Side-chain swaps in a nanobody directed at a DUF551 protein

The target was a DUF551 domain-containing protein from Actinobacillus pleuropneumoniae, or possibly one domain of it. The site combined several strands with neighboring loops, and it presented aromatic side chains, charges of both signs and backbone groups available for hydrogen bonding.

Target sequence: MEVMMNNSKQHNLKKLIPFDADLAIRHRLKCQLRNGDTAYCLYQATNPLVESDSIIGVHFFDDGTETPIHWGANGQWNRISSDGEMLEYRYDIIGMFPGEINNHDWIQVKEQLPTEQGYYLGYSPYWENPYEILQYDEDLGGFLDYQDEITHWQPLTKPPQD

Starting nanobody (VHH) sequence: EVQLVESGGGLVQPGGSLRLSCAASGFTFSFYEMSWVRQAPGKGLEWVATIEQHGKEKDYVDSVKGRFTISRDNAKKSLYLQMNSLRAEDTAVYYCAKISPGGGYFDSRGQGTLVTVSS

A model of the two together, with the target as the first chain:
């Protein structure tokens, strides 16, 4: 089967990051499907009946309708061809959008770094005051100071309005 | 409580046509991809065709491309298979099947309807 994407859906593919089910669920990140549709992952089963039921979510069609959908743990929709080979399928998750990160959740540096230049709240258990505002440099792929000591980070809260 | 009831099978000569129907109940029909599968005498199940939820994307096993058309009517909760240019090798029991939400297996099927293509 061939995956088809139109021009309008292709414009939505920029800035995809690799799929990670835990991040997609915890941060309610929008996921990109191979056919150009989108989805949200809602829950990752601990003991699925079969591996293809590992991730539970909602599939959004281009007309706005919503249906339940499941995936295997790696985001693959498991359709086996008549000859038994696993094939790429139109509902495979091919990435996720970074979206707006929730200020309530700390992000582990070993799981993910920021994707944009800027300032972030950092945390280290090795510091006497464990909190610090740190500069992230996207060209270097790291925080400019204390890179080896930082264990968690989060975006800064938006400034007060008025 | 999932029920899938196939109909429309019968005896037909080579080159003939049949239209199979499947009435669905006990689940939200429009949520799922639906398939036709078949079992020829003495053989295992063979996937024939699949249709996505809106009827936009359709997939067929190579041996039936250009001869069979899968369709659905979500308002009537019905699945169809139009079979044209039938051949002896199309002889089988045809089943309407509901695909699991994750696509790894058929989680329900009906009792089937027999199609016999014979001179």
């Amino acid at each position: 089967m061939e995956v088809m994407m139109n021009n309008s859906k292709q414009h939505n593919l920029k800035k995809l990051i690799p799929f990670d089910a835990d991040l997609a669920i915890r941060h309610r990140l929008k996921c990109q499907l191979r056919n150009g549709d989108t989805a949200y992952c809602l829950y990752q089963a601990t003991n699925p009946l079969v591996e293809s039921d590992s991730i539970i979510g909602v599939h959004f069609f281009d007309d706005g309708t919503e249906t339940p959908i499941h995936w295997g743990a790696n985001g693959q929709w498991n359709r086996i061809s008549s000859d038994g080979e696993m094939l790429e399928y139109r509902y495979d998750i091919i990435g996720m959008f970074p979206g707006e990160i929730n200020n309530h959740d700390w992000i582990q540096v070993k799981e993910q770094l920021p994707t944009e230049q800027g300032y972030y709240l950092g945390y280290s258990p090795y510091w006497e005051n464990p909190y610090e505002i740190l500069q992230y440099d996207e060209d270097l792929g790291g925080f400019l100071d204390y890179q080896d000591e930082i264990t968690h980070w989060q975006p800064l809260t938006k400034p007060p309005q008025d | 409580e999932v029920q899938l009831v196939e109909s429309g099978g019968g005896l037909v000569q080579p080159g003939g046509s049949l239209r199979l129907s499947c009435a669905a109940s006990g689940f939200t029909f429009s949520f799922y991809e639906m398939s036709w599968v078949r079992q020829a005498p003495g053989k295992g199940l063979e996937w024939v065709a699949t249709i996505e939820q809106h009827g936009k994307e359709k997939d067929y096993v190579d041996s039936v491309k250009g001869r069979f058309t899968i369709s659905r009517d979500n308002a009537k909760k019905s699945l169809y298979l139009q079979m044209n240019s039938l051949r002896a090798e199309d002889t089988a029991v045809y089943y309407c099947a509901k695909i699991s939400p994750g696509g790894g297996y058929f989680d329900s099927r009906g009792q089937g309807t027999l199609v016999t293509v014979s001179s």

Every structure and outcome below reflects a computer model's view of the interface, and none was measured in a laboratory.

In the starting complex, the binder's CDR1 loop lay against target Thr67 and Pro68 and reached Tyr89, Arg90 and Tyr91. CDR2 met the target's Phe61, Asp62, Asp63 and Thr65, along with Arg90 and Tyr91. CDR3 hydrogen bonded to the backbone of target His70 and Asn78, packed against Trp77 and extended to Val50 and Asp53. From the binder's framework, Trp47 rested on target Arg79. Each trial was built on and compared with the current lead, meaning the best design up to that point.

Trial 1. P101G removed the ring of binder Pro101 in CDR3. The proline had packed against target Ile69 and His70, with backbone hydrogen bonds to His70 and Trp77. The swap was strongly disfavored by the calculation. The variant could not be placed on the target with confidence. Glycine offers no side chain for packing and frees a backbone that proline restrains, and either loss may have unsettled the loop.

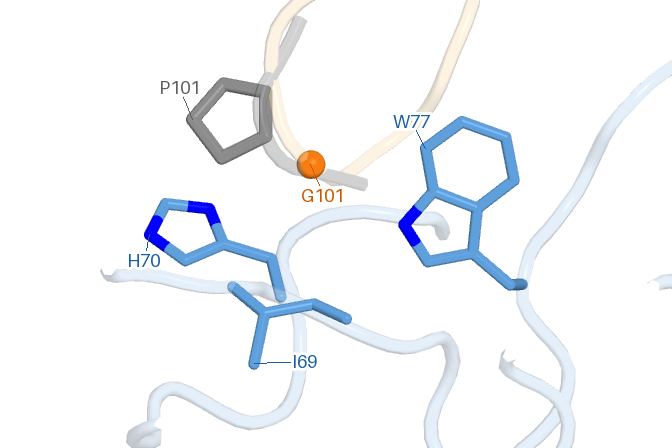
P101G laid onto the earlier pose near target Ile69, His70 and Trp77, with the old side chain gray, the new one orange and target residues blue. The close-ups each come from a single predicted structure, whose polar contacts are dashed; the discussion ignores those that don't recur across predictions.

Trial 2. G103D put an acidic side chain on binder Gly103, a CDR3 residue that only grazed target Trp77, Asn78 and Arg79. The variant was far inferior by the score, and the starting design remained the current lead. No reliable binding mode emerged. The loop may have needed glycine's small size at this point, or the backbone angles that glycine adopts most easily.

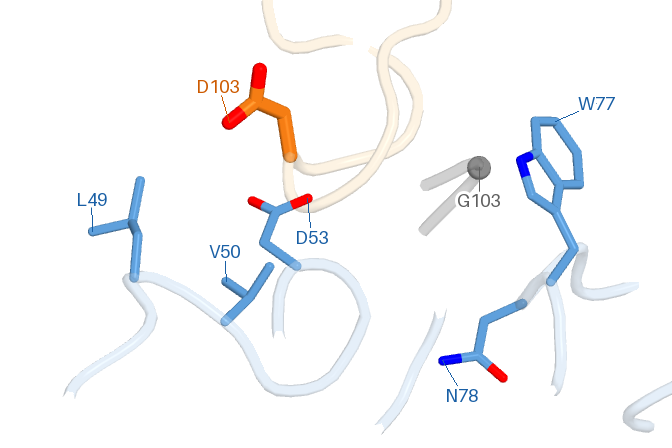
G103D superposed on the earlier pose, with target Val50, Asp53, Trp77 and Asn78.

Trial 3. F106Y added a hydroxyl to binder Phe106, which sat late in CDR3 and had no consistent contact with the target. This swap was predicted to be helpful, and the variant became the current lead. Tyr106 made no consistent contact either, so the contacts did not explain the gain.

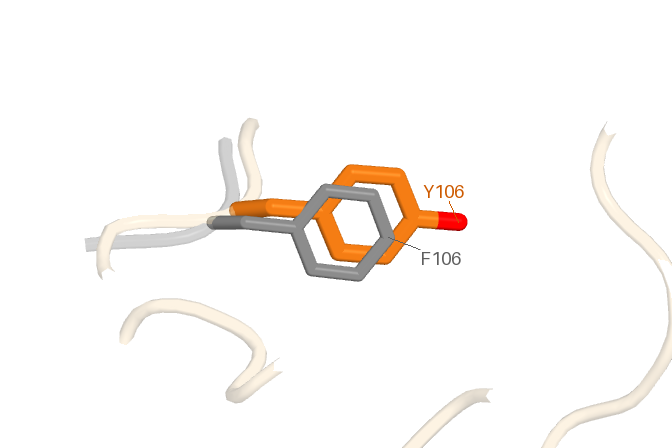
F106Y, with no target residue near enough to be drawn.

Trial 4. F31V shortened binder Phe31 in CDR1, whose ring lay against target Thr67 and Pro68. The change was expected to hurt and was not kept. Val31 only brushed Thr67, while binder Tyr106 gained packing against target Ile80. Either the loss of the ring or the arrival of valine, which branches close to the backbone, could have been responsible, and this trial alone did not distinguish them.

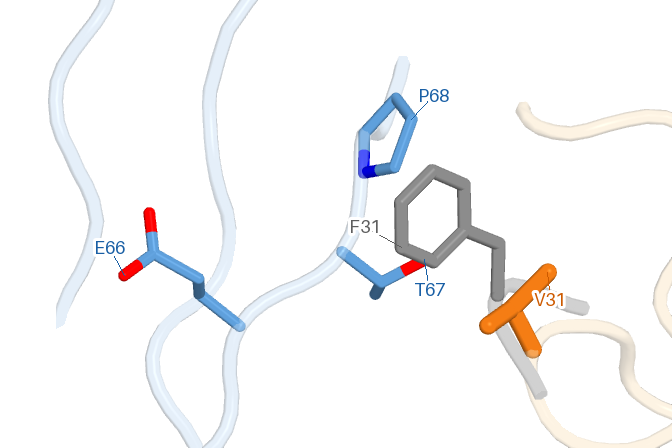
F31V beside target Glu66, Thr67 and Pro68.

Trial 5. G103T placed a small, uncharged, branched side chain on binder Gly103, which in the current lead lightly touched target Trp77 and Asn78. The calculation disfavored it by a wide margin. As with aspartate, the binder had no dependable placement. Since a neutral residue also fared badly, crowding or backbone strain was a likelier cause than charge.

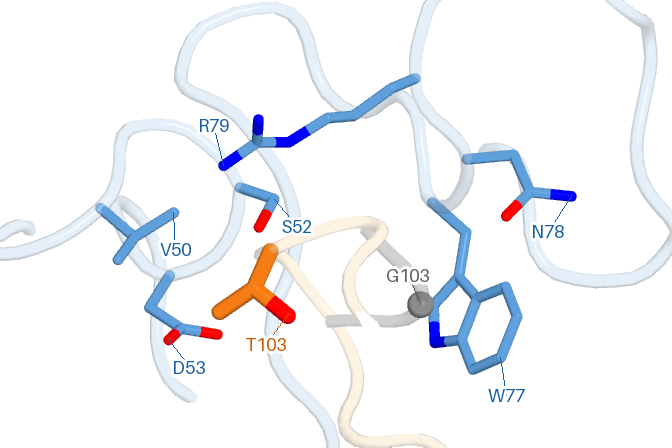
G103T laid onto the earlier pose among target Val50, Ser52, Asp53, Trp77, Asn78 and Arg79.

Trial 6. P101Y introduced a large aromatic residue at binder Pro101, which packed against target His70 and made backbone hydrogen bonds to His70 and Trp77. By the score, the result was inferior to the current lead. Tyr101 kept those bonds and spread over target Pro68, Ile69 and His70, but binder Glu33 lost its packing against target Tyr89. The ring may have been too bulky to fit without shifting nearby parts of the interface.

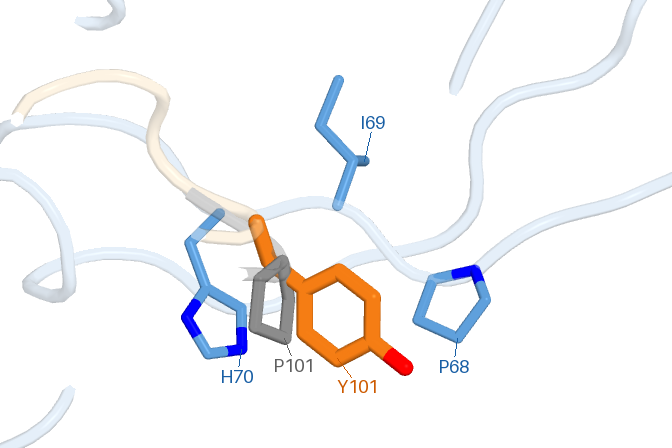
P101Y with target Pro68, Ile69 and His70.

Trial 7. D59Q exchanged binder Asp59 in CDR2, which formed a salt bridge with target Arg90, for a longer, neutral amide. It was predicted to be very harmful and was dropped. The modelled complex was too uncertain to assign new contacts. Glutamine can hydrogen bond but cannot balance arginine's positive charge, which suggested that this ion pair helped anchor the binder.

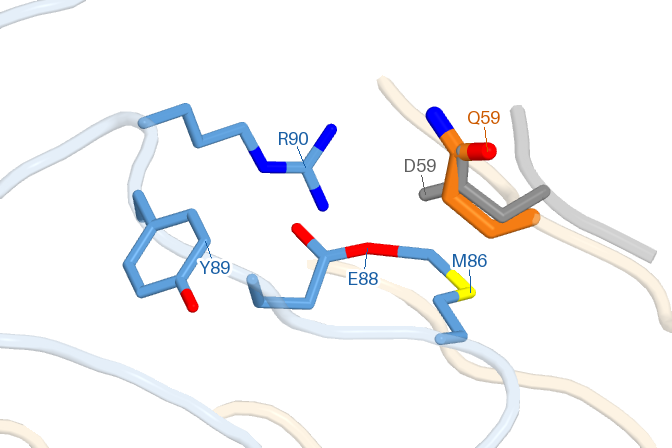
D59Q near target Met86, Glu88, Tyr89 and Arg90.

Trial 8. E33F replaced binder Glu33 in CDR1. The glutamate had packed against and hydrogen bonded to target Tyr89 and Tyr91, and had formed a salt bridge with Arg90. The calculation disfavored the variant, leaving the current lead unchanged. Phe33 lay against target Trp77, Tyr89 and Tyr91 without the polar bonds. Elsewhere, binder Tyr106 gained contact with target Ile80, and binder Phe31 lost its packing against target Thr67. The rigid ring may have fitted this aromatic patch too poorly to repay the lost interactions.

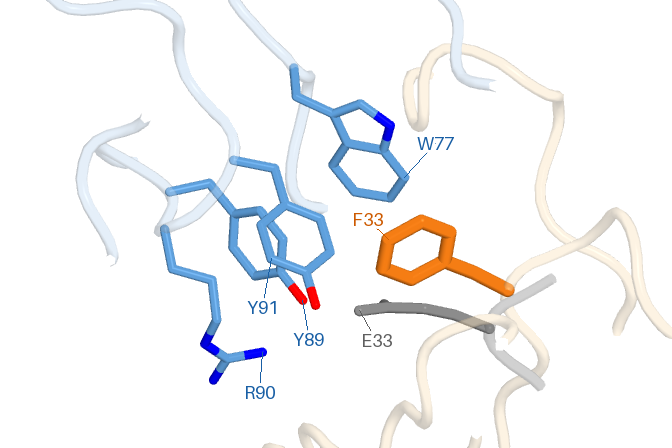
E33F among target Trp77, Tyr89, Arg90 and Tyr91.

Trial 9. P101L put a flexible aliphatic side chain in place of binder Pro101, which rested on target His70 and made backbone hydrogen bonds to His70 and Trp77. The variant was superior by the score and became the current lead, now carrying P101L + F106Y. Leu101 preserved the backbone bonds and covered target Pro68, Ile69 and His70, while binder Tyr106 gained packing against target Ile80. Leucine reached the same residues as tyrosine had without disturbing binder Glu33, so its size probably suited this surface better.

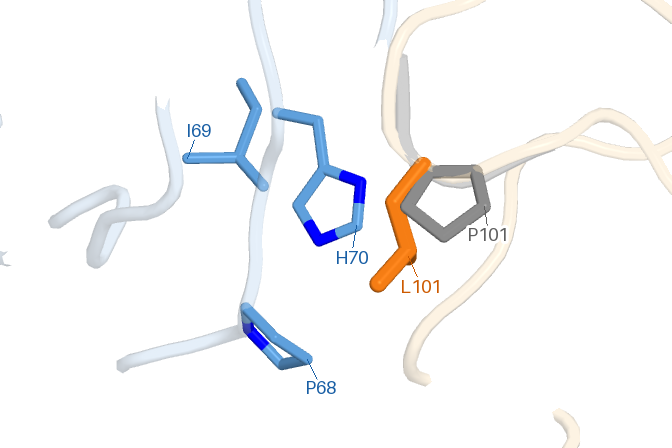
P101L alongside target Pro68, Ile69 and His70.

Trial 10. G104T added a side chain to binder Gly104 in CDR3, whose backbone was hydrogen bonded to that of target Asn78. The swap was predicted to be harmful and was set aside. Thr104 hydrogen bonded to target Ser52 and packed against Ser52 and Asn78, but neither it nor binder Gly102 kept a backbone bond to Asn78. Binder Glu33 traded packing against target Tyr89 for Trp77, and binder Ile99 lost its packing against Trp77. The new side-chain contacts apparently did not compensate for the disrupted backbone pairing.

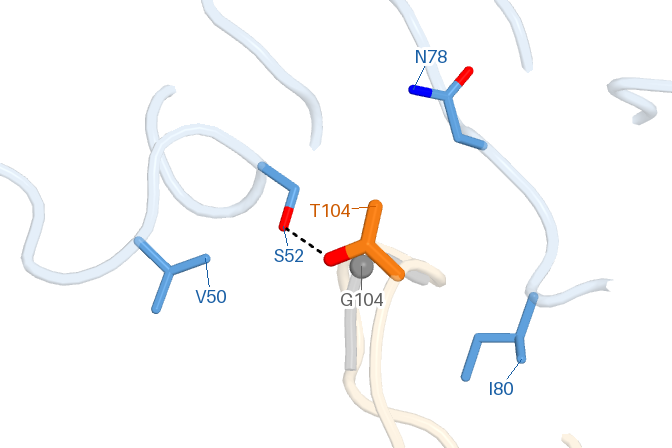
G104T with target Val50, Ser52, Asn78 and Ile80.

Trial 11. F31G removed the whole side chain of binder Phe31, which touched target Thr67 and Pro68. This swap was predicted to be harmless, with about the same standing as the current lead, and Phe31 was retained. Gly31 made only glancing contact with Thr67. The ring's packing therefore seemed dispensable, and the penalty in trial 4 more likely came from valine itself, although the two swaps were made in different leads.

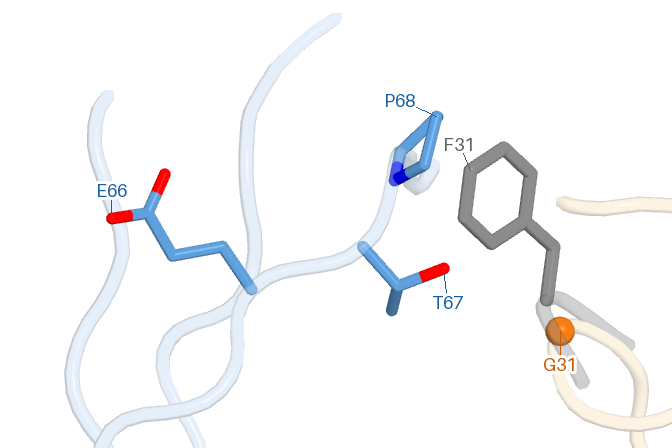
F31G next to target Glu66, Thr67 and Pro68.

Trial 12. F31K put a long, positively charged side chain where binder Phe31 met target Thr67 and Pro68. The design was far inferior by the score. It yielded no trustworthy pose, and thus no contacts to explain the result. Because glycine had been tolerated, the cause was probably something lysine introduced, perhaps a charge that was costly to bring against this surface.

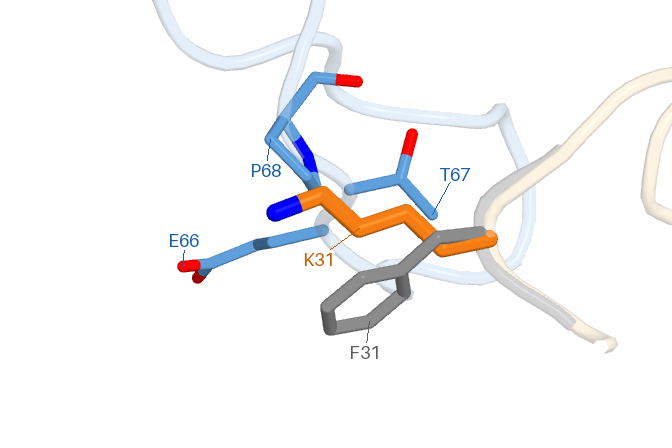
F31K overlaid on the earlier pose, with target Glu66, Thr67 and Pro68.

Trial 13. E33Q + L101S altered CDR1 and CDR3 together. Binder Glu33 had engaged target Tyr89, Arg90 and Tyr91, while binder Leu101 had covered target Pro68, Ile69 and His70. The pair was expected to hurt greatly and was not carried forward. The binder's position on the target became uncertain. Losing the charge at 33, losing the hydrophobic bulk at 101, or both could have been the cause, as neither swap was tested alone.

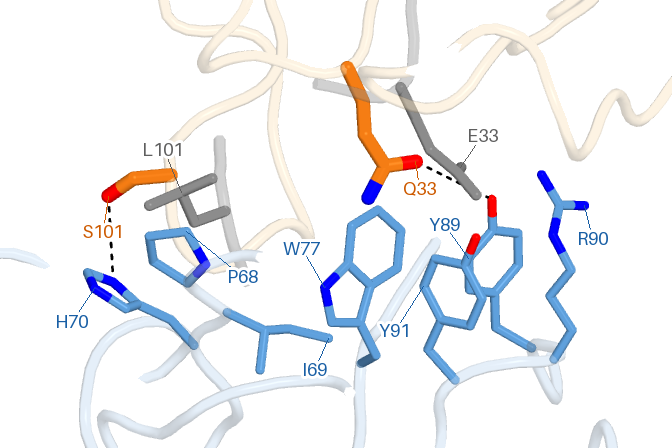
E33Q + L101S with target Pro68, Ile69, His70, Trp77, Tyr89, Arg90 and Tyr91.

Trial 14. L101I replaced binder Leu101, which lay across target Pro68, Ile69 and His70, with its isomer. The calculation strongly disfavored the change. Ile101 kept the same packing partners and backbone bonds, yet hydrogen bonds were lost farther along the loop, between binder Gly102 and target Asn78 and between binder Tyr105 and target Asp53. Isoleucine branches at the beta carbon, directly beside the backbone, and this may have distorted CDR3.

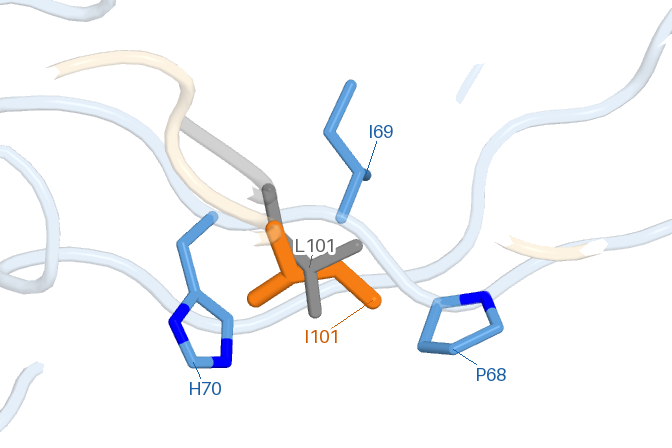
L101I against target Pro68, Ile69 and His70.

Trial 15. L101T substituted a smaller, polar residue for binder Leu101 at the same patch of target Pro68, Ile69 and His70. It was predicted to be very harmful, so leucine stayed. Thr101 retained leucine's contacts and even added a hydrogen bond to His70, so the contacts alone did not account for the drop. Threonine shares isoleucine's beta branch, which pointed to side-chain shape as a common cause.

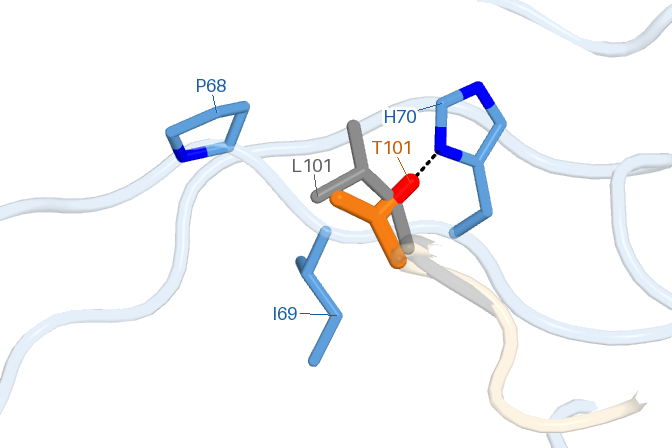
L101T beside target Pro68, Ile69 and His70.

Trial 16. E33L + H54K changed CDR1 and CDR2. Binder Glu33 had hydrogen bonded to target Tyr89 and Tyr91 and paired with Arg90, while binder His54 had packed against target Phe61 and hydrogen bonded to Asp63 and Thr65. The combination was favored by the calculation and became the current lead. Leu33 packed against target Trp77 and Tyr89. Lys54 kept the Phe61 and Thr65 contacts and formed a salt bridge with Asp63. Binder Phe31, Ile99 and Gly102 lost their contacts with target Thr67, Trp77 and Asn78, respectively. Lysine plausibly suited the acidic loop, and leucine may have fitted the aromatic patch more easily than phenylalanine had, but the gain could not be assigned to either swap.

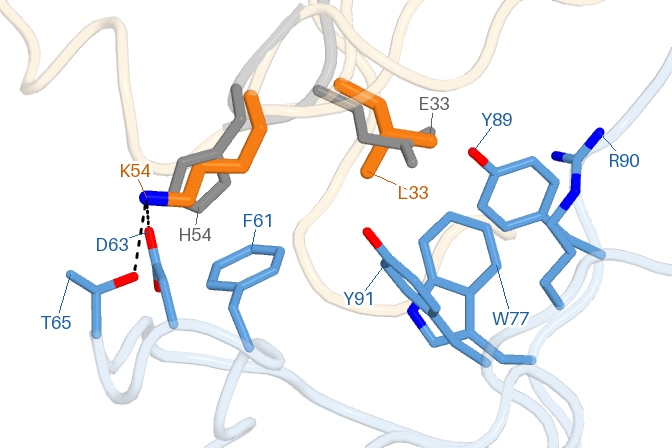
E33L + H54K with target Phe61, Asp63, Thr65, Trp77, Tyr89, Arg90 and Tyr91.

Trial 17. G103D was made in the new lead, where binder Gly103 shared a backbone hydrogen bond with target Ile80. By the score, the variant was far inferior. Asp103 hydrogen bonded to target Ser52 and packed against Ser52 and Asn78, but the bond to Ile80 was gone. Binder Trp47, Leu101 and Tyr105 also lost packing against target Arg79, Ile69 and Val50, respectively. These scattered losses suggested that making room for a side chain here displaced the binder, consistent with trials 2 and 5.

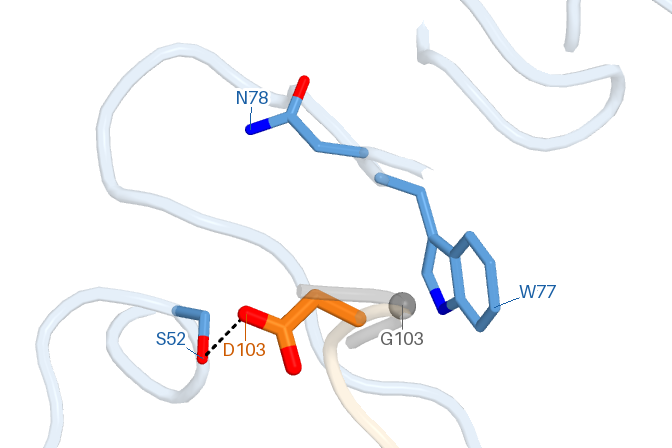
G103D near target Ser52, Trp77 and Asn78.

The best design overall came from trial 16 and carried E33L + H54K + P101L + F106Y. It was far superior to the starting design by the score, and its interface was predicted with confidence. In this complex, binder Tyr106 packed against target Ile80 and hydrogen bonded to its backbone, while the binder's framework residues Leu45 and Trp47 made backbone hydrogen bonds to target Ser82.

Final sequence: EVQLVESGGGLVQPGGSLRLSCAASGFTFSFYLMSWVRQAPGKGLEWVATIEQKGKEKDYVDSVKGRFTISRDNAKKSLYLQMNSLRAEDTAVYYCAKISLGGGYYDSRGQGTLVTVSS

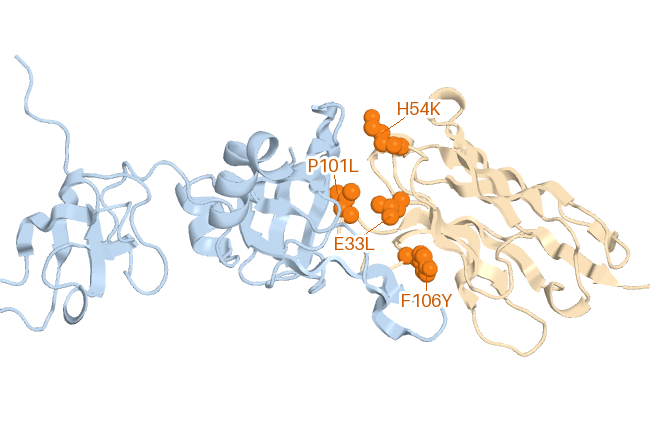
The whole final complex, with the target pale blue, the binder pale orange and the side chains that differ from the start as orange spheres.

Taken together, the predictions favored a binder whose CDR3 backbone paired with target His70, Asn78 and Ile80. Binder position 101 did best with leucine, a medium-sized hydrophobic residue lying across target Pro68, Ile69 and His70. Proline was workable there and tyrosine less so, whereas glycine and the beta-branched isoleucine and threonine carried large penalties. Glycine was preferred over every replacement tried at binder positions 103 and 104, and tyrosine was preferred over phenylalanine at 106.

Outside CDR3, the predictions favored keeping the acid at binder position 59 opposite target Arg90. They also favored, as a pair, binder Lys54 beside target Asp63 and binder Leu33 against target Trp77 and Tyr89, while phenylalanine at 33 was disfavored. Binder position 31 accepted phenylalanine or glycine, but valine and especially lysine were expected to hurt. More generally, they argued against adding side-chain contacts in CDR3 at the expense of the loop's backbone hydrogen bonds to the target.